Editing a minibinder against TusB

The target is the sulfurtransferase TusB from Gammaproteobacteria.

Target sequence: MTLHLIQRSPFSNSALKDCLNIIDSQDSILLMEDGVYGLQHSLMQQTKLTAYALQEDMTARGLTSKNSIKEIDYCEFVNLCSQHQHVISWY

Starting binder sequence: SPLKIRLLLVARRDELSEEELAEIRKEAMRYAKEYPGIPVDFFGGDPDRFVRELEEELEKKGFRVKVVEVRSKEDVERAIEEAIEEKERESQ

This is the structural model for those sequences.
Amino acid sequence: MTLHLIQRSPFSNSALKDCLNIIDSQDSILLMEDGVYGLQHSLMQQTKLTAYALQEDMTARGLTSKNSIKEIDYCEFVNLCSQHQHVISWY
Amino acid sequence: SPLKIRLLLVARRDELSEEELAEIRKEAMRYAKEYPGIPVDFFGGDPDRFVRELEEELEKKGFRVKVVEVRSKEDVERAIEEAIEEKERESQ
Repeated sequence: MTLHLIQRSPFSNSALKDCLNIIDSQDSILLMEDGVYGLQHSLMQQTKLTAYALQEDMTARGLTSKNSIKEIDYCEFVNLCSQHQHVISWY
Repeated sequence: SPLKIRLLLVARRDELSEEELAEIRKEAMRYAKEYPGIPVDFFGGDPDRFVRELEEELEKKGFRVKVVEVRSKEDVERAIEEAIEEKERESQ
């Protein structure tokens, strides 16, 4: 079970699309840094995967959570990483 | 009891091209699928905060955490080989 960190905007980079092409159904996605713009992208509306977004990065960009994507703070993010077998960053 | 090793691979995004980062990520993912006995993490970005915070939480869970800066897929291969050897040596 892998946690995938999306760190680039899906509007200017293929990181989210590339991740979704290889992700397993048991994996989770975390949007962080410019990846939080994924909250506004149709790719995140089409997925059924468990998804999170880092609160501090959303706040810095004036974004609010939509759909079932859960906002988490940095402490929760670190704990989430520790609960997964692997953490893979998409930059 | 068997040694629990978790390998934290870090790649500083300001020092590497997008192509180099993609190669490193692909190699890390390959090993994550092929060698499930050693959890492998890959973080591309600004790793100082991430590494400090995550290493502490993993140690509470009983892992020996190996933090390795990687600049190529060869660095990833080397780091994983060393972790496997350490785990095997300590299993005796």

All structures and binding effects described here are computed predictions, and none has been measured.

In the starting binder, our first lead, loop residue Arg13 pairs with target Glu33 and touches Tyr91. Arg25, in the first helix, lies against target Ile88 and Trp90, while Arg49, in the second, meets target Glu56 and Tyr74. Does R13Y+R25N+R49L reduce predicted affinity?

Result: Yes, it reduces it. Tyr13 hydrogen-bonds to target Gln7 and Asn25 to the Ser89 backbone, but Leu49 finds no lasting partner. Losing the salt bridges of Arg13 and Arg49 and the cover over target Trp90 may outweigh those bonds.

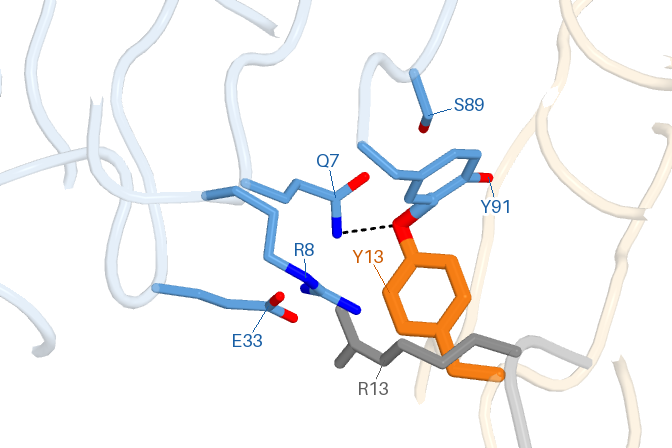
R13Y near target Gln7, Glu33 and Tyr91, with the old side chain gray, the new one orange and the target's residues blue. Dashes in these pictures mark polar contacts in a single prediction; the text goes by what most predictions agree on, which may be fewer bonds.

Arg6, on the binder's first strand, hydrogen-bonds to the backbone of target Cys81 and His84. Pro39, on its second strand, rests against target Gln85. How does R6Q+R13M+P39T, which also removes Arg13, stack up against the current lead?

Result: Far behind it in predicted binding. Gln6 only grazes target Gln85, Met13 lies against Arg8 and Tyr91, and Thr39 meets His86. Glutamine may be too short to replace arginine's backbone bonds, though the lost Glu33 salt bridge could also matter.

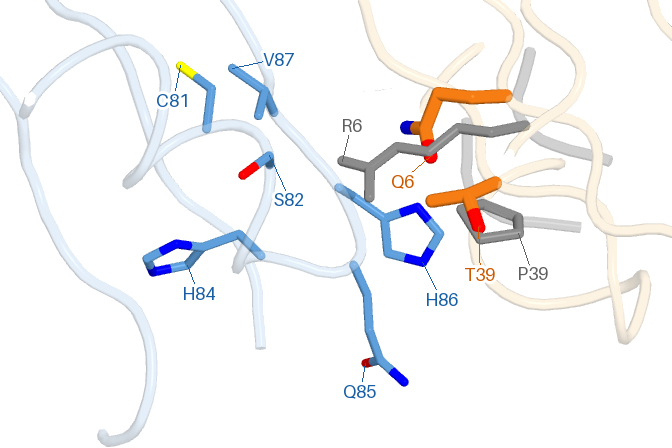
R6Q and P39T near target Cys81, His84, Gln85 and His86.

In the binder's second helix, Phe50 contacts target Phe77 and Cys81, and Leu58 touches Ser82. Should R6F+F50M+L58V, which also replaces the hydrogen-bonding Arg6, be considered a downgrade?

Result: Yes, a large predicted downgrade. The binder's placement is too uncertain to read new contacts. Phenylalanine's side chain cannot donate Arg6's hydrogen bonds, which is one plausible cause.

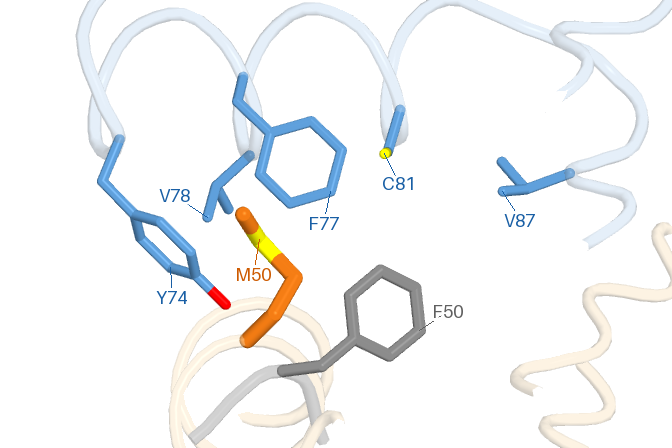
F50M, with the variant laid onto the earlier design's pose, near target Phe77 and Cys81.

Binder Arg25 spans target Ile88 and Trp90, and binder Glu53 lies along the target helix at Tyr74 and Val78. Would you expect R25V+E53I to destabilise the complex?

Result: Yes, the complex is predicted to be much less stable. Val25 reaches only target Trp90, and Ile53 only Tyr74. Valine is short and a poor helix former, so it may leave this surface underfilled.

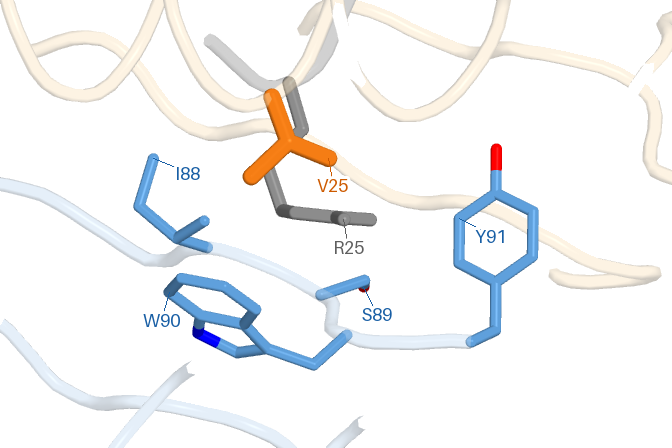
R25V near target Ile88 and Trp90.

The backbone of binder Val40, in the second strand, hydrogen-bonds to target His86, and Glu57, in the second helix, touches target Val78. Does V40I+E57V undermine what the current lead does well?

Result: No, it builds on it, with better predicted binding, and both edits carry forward. Ile40 keeps the bond, while Val57 only brushes target Val78, Asn79 and Ser82. Binder Ala11 and Phe42 gain contacts with target Tyr91, and Phe50 with Val78. A subtle reseating may help, as the edited residues' own contacts explain little.

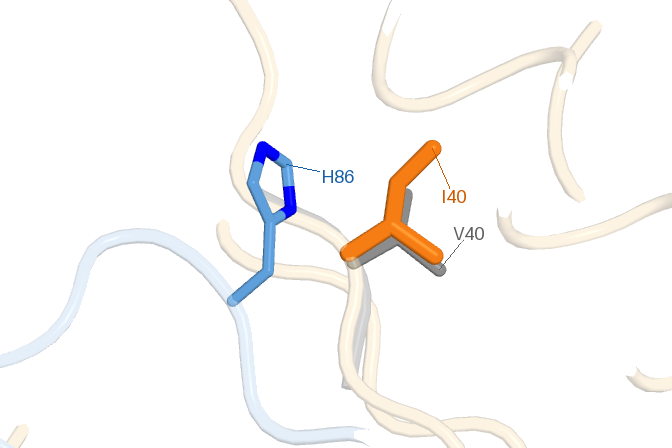
V40I beside target His86.

In the current lead, Arg25 also bonds to the backbone of target Ser89. Strand residue Asp41 bonds to the backbone of target Val87, and Phe50 nestles among target Tyr74, Phe77, Val78 and Cys81. If we introduce R25Q+D41N+F50L, does predicted binding go down?

Result: No, it holds steady, and the lead stays. Gln25 preserves arginine's contacts, suggesting that reach and hydrogen bonding matter more here than charge. Asn41 touches target Val87 without the bond. Leu50 retains target Phe77 and makes a backbone hydrogen bond to Tyr74.

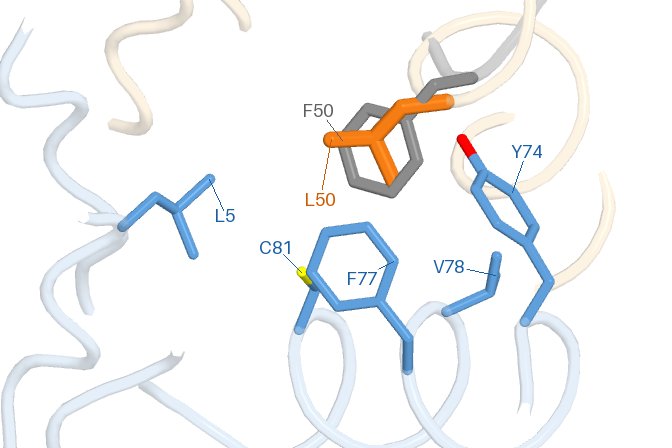
F50L near target Tyr74, Phe77, Val78 and Cys81.

Binder Pro39 rests against target Gln85. Does P39G reduce predicted affinity?

Result: No, it leaves it about as it is, and the edit is not kept. Gly39 only skims target Gln85 and His86, so the proline ring probably contributes little.

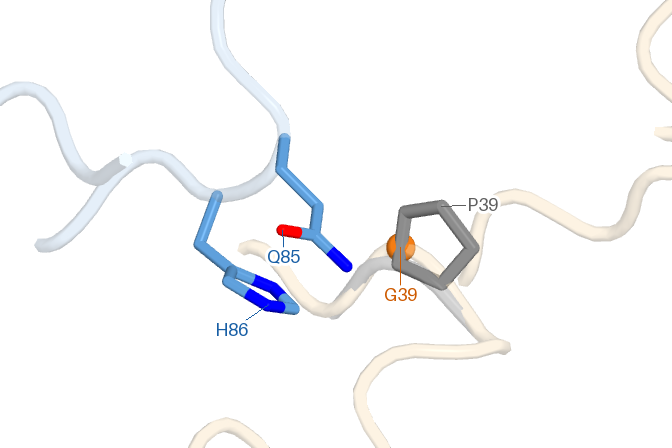
P39G near target Gln85 and His86.

Binder Arg49 now touches only target Tyr74. How does R49K compare with the current lead?

Result: Roughly level in predicted binding, so Arg49 stays. Lys49 hardly reaches target Tyr74, which gains a hydrogen bond from binder Glu53. Either long, positive side chain seems acceptable.

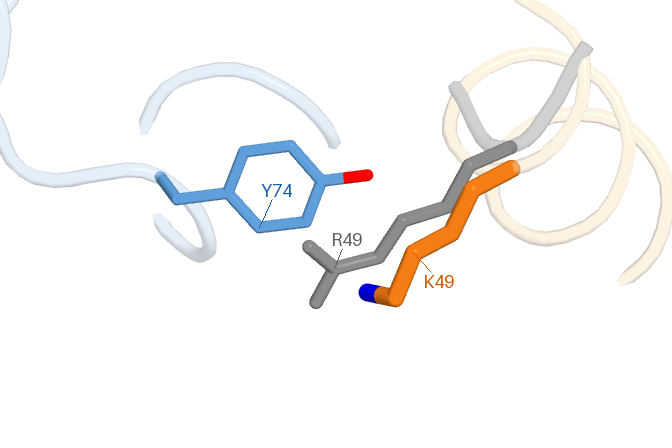
R49K beside target Tyr74.

Binder Arg25 covers target Ile88 and Trp90, Pro39 touches Gln85, and Ile40 bonds to His86. Is R25H+P39Y+I40Q a downgrade?

Result: Yes, a large one in the prediction. The binder shifts, leaving His25 and Gln40 in faint contact and Tyr39 against target His86. Binder Arg6 loses both backbone partners. The edits may unsettle the strand's alignment, though none can be singled out.

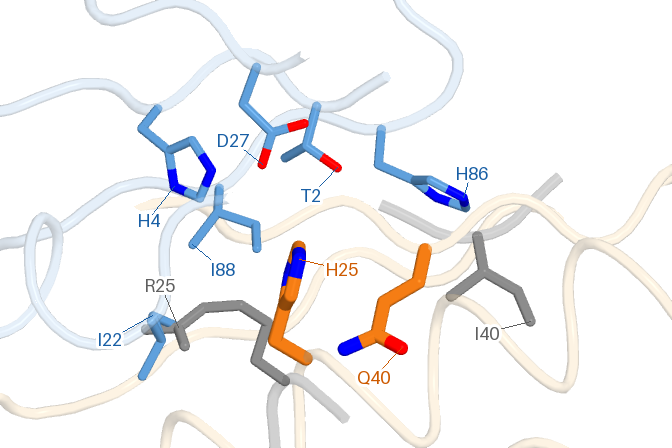
R25H and I40Q, with the old binder laid onto the new pose, near target His86 and Ile88.

Phe43, on the binder's second strand, contacts target Leu5 and Val87. Glu53 touches target Tyr74, and Arg25 covers Ile88 and Trp90. Would you expect R25H+F43W+E53P to destabilise the complex?

Result: Yes, the complex is likely destabilised. His25 keeps arginine's contacts, Trp43 adds target Phe77 and Cys81, and Pro53 adds Val78. More contact is evidently not enough. Proline may strain the second helix, or tryptophan may crowd binder Phe50, which loses target Val78.

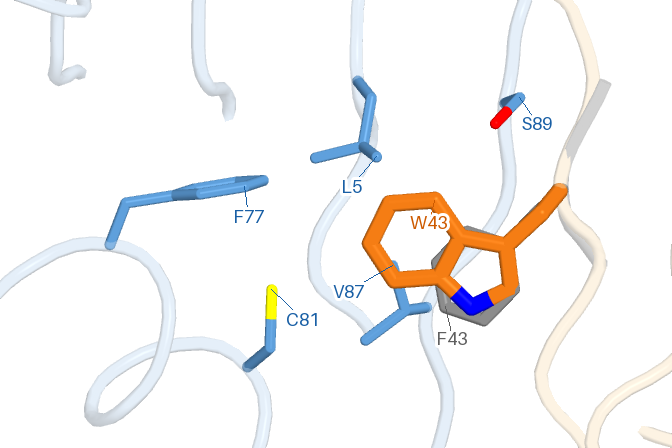
F43W near target Leu5, Phe77, Cys81 and Val87.

Binder Ile38, in a loop, only just reaches target His86. Does I38L undermine the current lead?

Result: No, it keeps pace in predicted binding and is not adopted. Leu38 is just as peripheral, which probably explains the indifference.

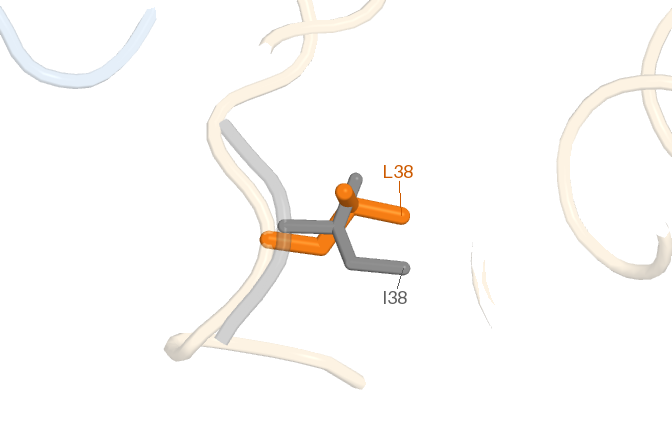
Close-up of I38L, with no target residue near enough to be drawn.

Binder Asp41 bonds to target Val87, Phe43 contacts Leu5 and Val87, and Arg49 touches Tyr74. If we introduce D41A+F43Q+R49E, does predicted binding go down?

Result: Yes, it drops. None of the new residues holds a consistent contact with the target. Alanine cannot replace aspartate's side-chain bond, and polar glutamine probably suits the greasy Leu5 and Val87 patch poorly.

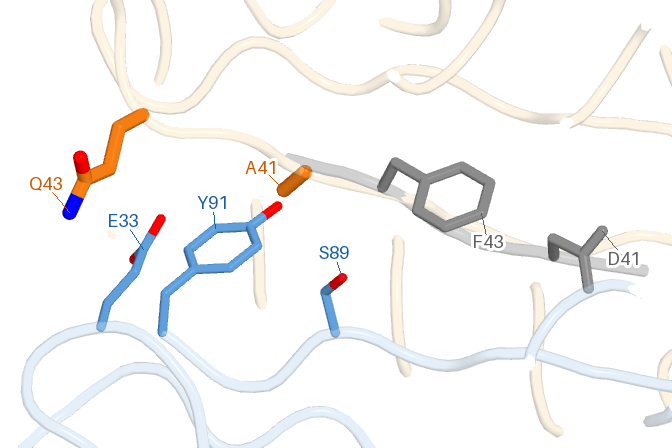
F43Q and D41A, with the old binder laid onto the new pose, shown with target Glu33, Ser89 and Tyr91.

Binder Glu53 lies against target Tyr74. Does E53I alone reduce predicted affinity?

Result: No, it leaves it much the same, and the lead is unchanged. Ile53 trades target Tyr74 for Val78. This points to R25V as the likelier cause of the large drop with R25V+E53I, although that variant came from an earlier lead.

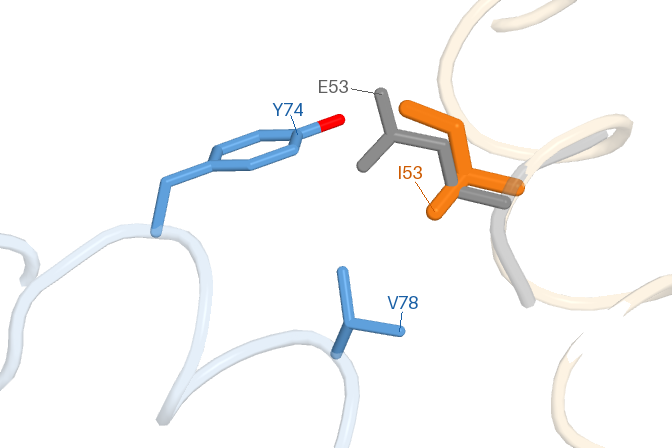
E53I near target Tyr74 and Val78.

In the current lead, Arg13 touches target Tyr91, Pro39 touches Gln85, and Glu53 touches Tyr74. How does R13K+P39G+E53D stack up against it?

Result: Ahead of it in predicted binding, and all three edits carry forward. Asp53 hydrogen-bonds to target Tyr74 and also contacts Val78. Lys13 keeps target Tyr91 despite approaching the like-charged Arg8, and Gly39 makes little contact. P39G was neutral alone, so Asp53's bond is a plausible contributor, but it is not tested separately.

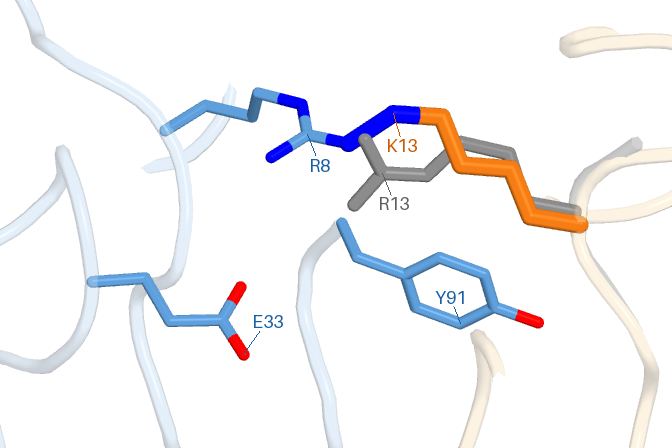
R13K near target Arg8, Glu33 and Tyr91.

Gly44, on the binder's second strand, now only brushes target Ser89 and Tyr91. Should G44A be considered a downgrade?

Result: No, it is a predicted upgrade and becomes the current lead. The Ala44 backbone hydrogen-bonds to target Gln7 and Ser89. Binder Phe42 gains a bond to Ser89, and Lys13 pairs with target Glu33, though some Tyr91 contacts go. Glycine made the same bonds in the starting model, so the less flexible alanine may simply hold the strand in position more reliably.

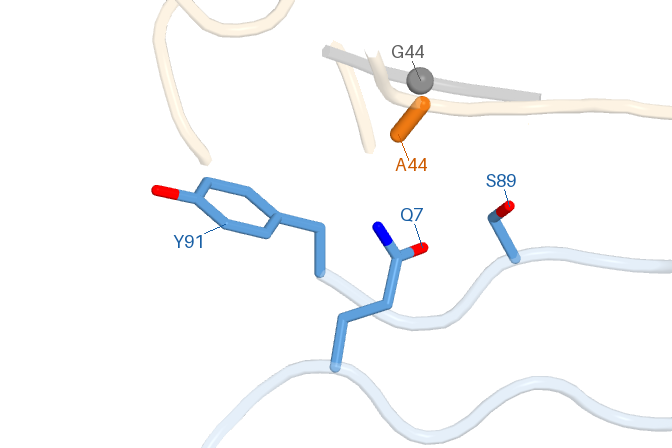
G44A near target Gln7, Ser89 and Tyr91.

In the binder's first helix, Arg25 covers target Ile88 and Trp90, and Ala32 touches His86. Binder Asp53 bonds to target Tyr74. Would you expect R25F+A32M+D53E to destabilise the complex?

Result: Yes, it is predicted to be less stable. Phe25 adds target Tyr91 and Met32 adds Ile88, but Glu53 keeps only Val78. The lost Tyr74 bond may be costly, or a rigid ring at position 25 may fit less well than a flexible chain.

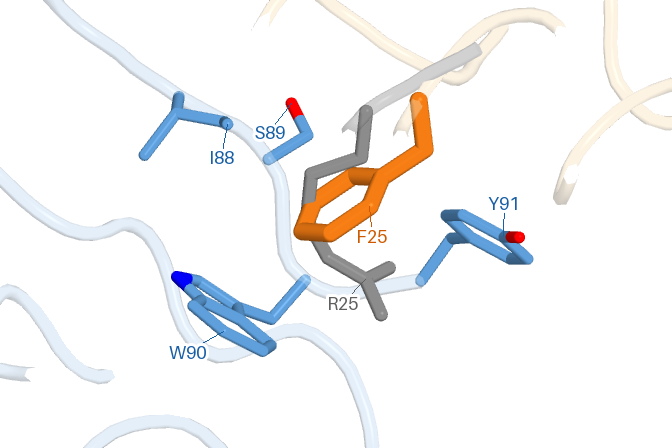
R25F near target Ile88, Trp90 and Tyr91.

Binder Met29 lies on target Ile88 and Trp90, Ala32 touches His86, and Phe50 sits among Tyr74, Phe77, Val78 and Cys81. Does M29L+A32M+F50L undermine the current lead?

Result: No, it keeps pace in the prediction, without replacing it. Leu29 adds target Ile22 and Met32 adds Ile88, while Leu50 retains only Phe77. Hydrophobic gains on one helix may offset losses on the other.

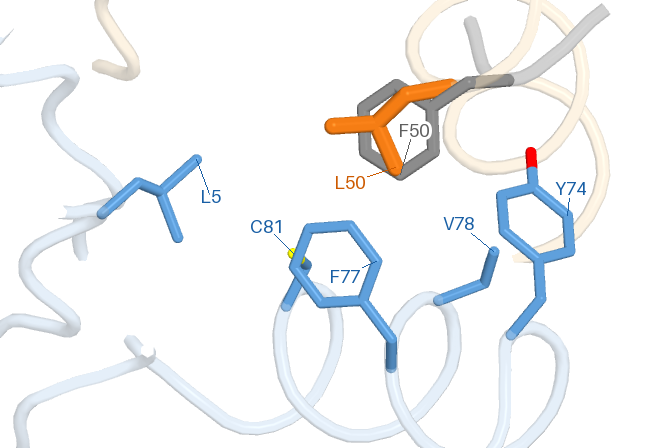
F50L among target Tyr74, Phe77, Val78 and Cys81.

Binder Arg25 spans target Ile88 and Trp90, and Asp41 bonds to the Val87 backbone. If we introduce R25V+D41L, does predicted binding go down?

Result: Yes, it drops sharply. Val25 again reaches only target Trp90, and Leu41 touches Val87 without bonding. Binder Ile40 gains backbone bonds, but Arg6 loses its hold on target Cys81 and His84. Valine's short reach is again suspect, and Asp41 may normally help position Arg6.

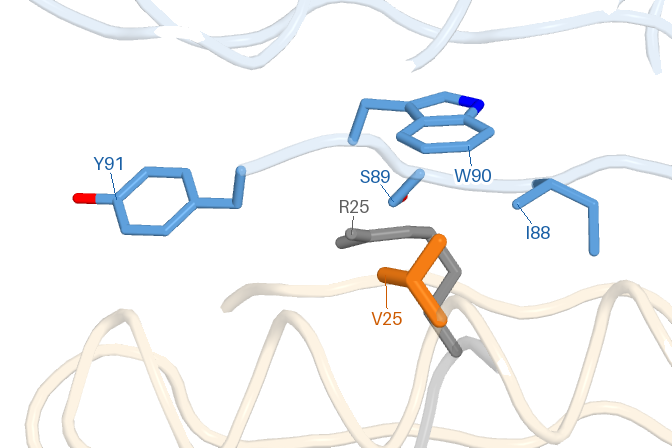
R25V beside target Ile88, Ser89 and Trp90.

Binder Ala44 bonds to target Gln7 and Ser89, and Lys61, in the second helix, bonds to the side chain and backbone of target Ser82. Does A44G+K61L reduce predicted affinity?

Result: Yes, it reduces it. Both positions lose their hydrogen bonds, and binder Lys13 parts from target Glu33. This fits the benefit of G44A alone, though leucine's inability to replace lysine's bonds may add to the loss.

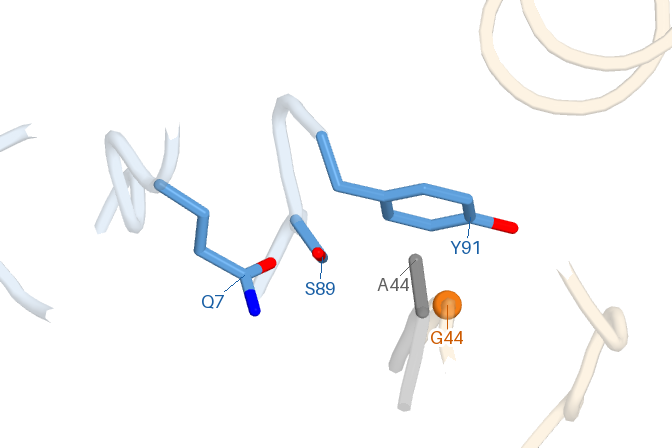
A44G near target Gln7, Ser89 and Tyr91.

The best design carries R13K+P39G+V40I+G44A+E53D+E57V. It is predicted to bind far better than the starting binder, with a confidently modelled interface.

Final binder sequence: SPLKIRLLLVARKDELSEEELAEIRKEAMRYAKEYPGIGIDFFAGDPDRFVRDLEEVLEKKGFRVKVVEVRSKEDVERAIEEAIEEKERESQ

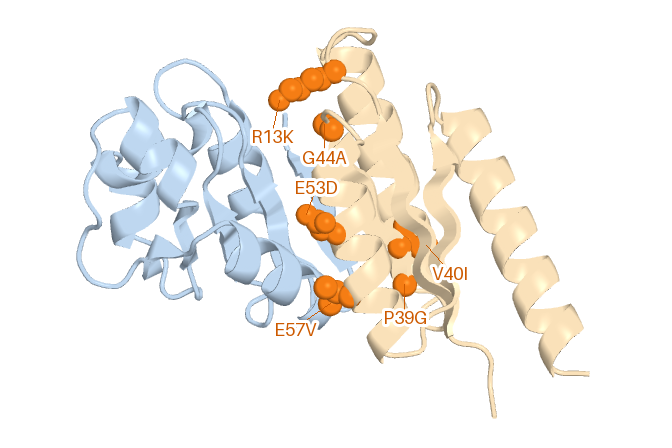
The whole final complex, with the target pale blue, the binder pale orange and side chains that differ from the start as orange spheres.

The predictions favor a binder whose second strand, at positions 40 to 44, pairs with the target strand from His86 to Ser89. Alanine is preferred to glycine at 44, the only gain traced to a single edit. The better designs keep a polar residue at binder position 41, phenylalanine at 43 against target Leu5 and Val87, and Arg6 bonded to the backbone of target Cys81 and His84.

On the binder's first helix, the predictions favor a long, flexible residue at 25, arginine or perhaps glutamine, and a hydrophobic one at 29, together covering target Ile88 and Trp90. Loop position 13 suits a positive residue near target Glu33. Along the second helix, they favor phenylalanine or possibly leucine at 50 against target Phe77, aspartate at 53 beside Tyr74, and lysine at 61 beside Ser82. Binder positions 38, 39 and 49 tolerate some change.

Variants that replace Arg6, put valine or a ring at 25, make 41 nonpolar or place proline at 53 all fare worse in the predictions. Each of those edits came with others, so they are patterns to avoid whose individual costs remain uncertain.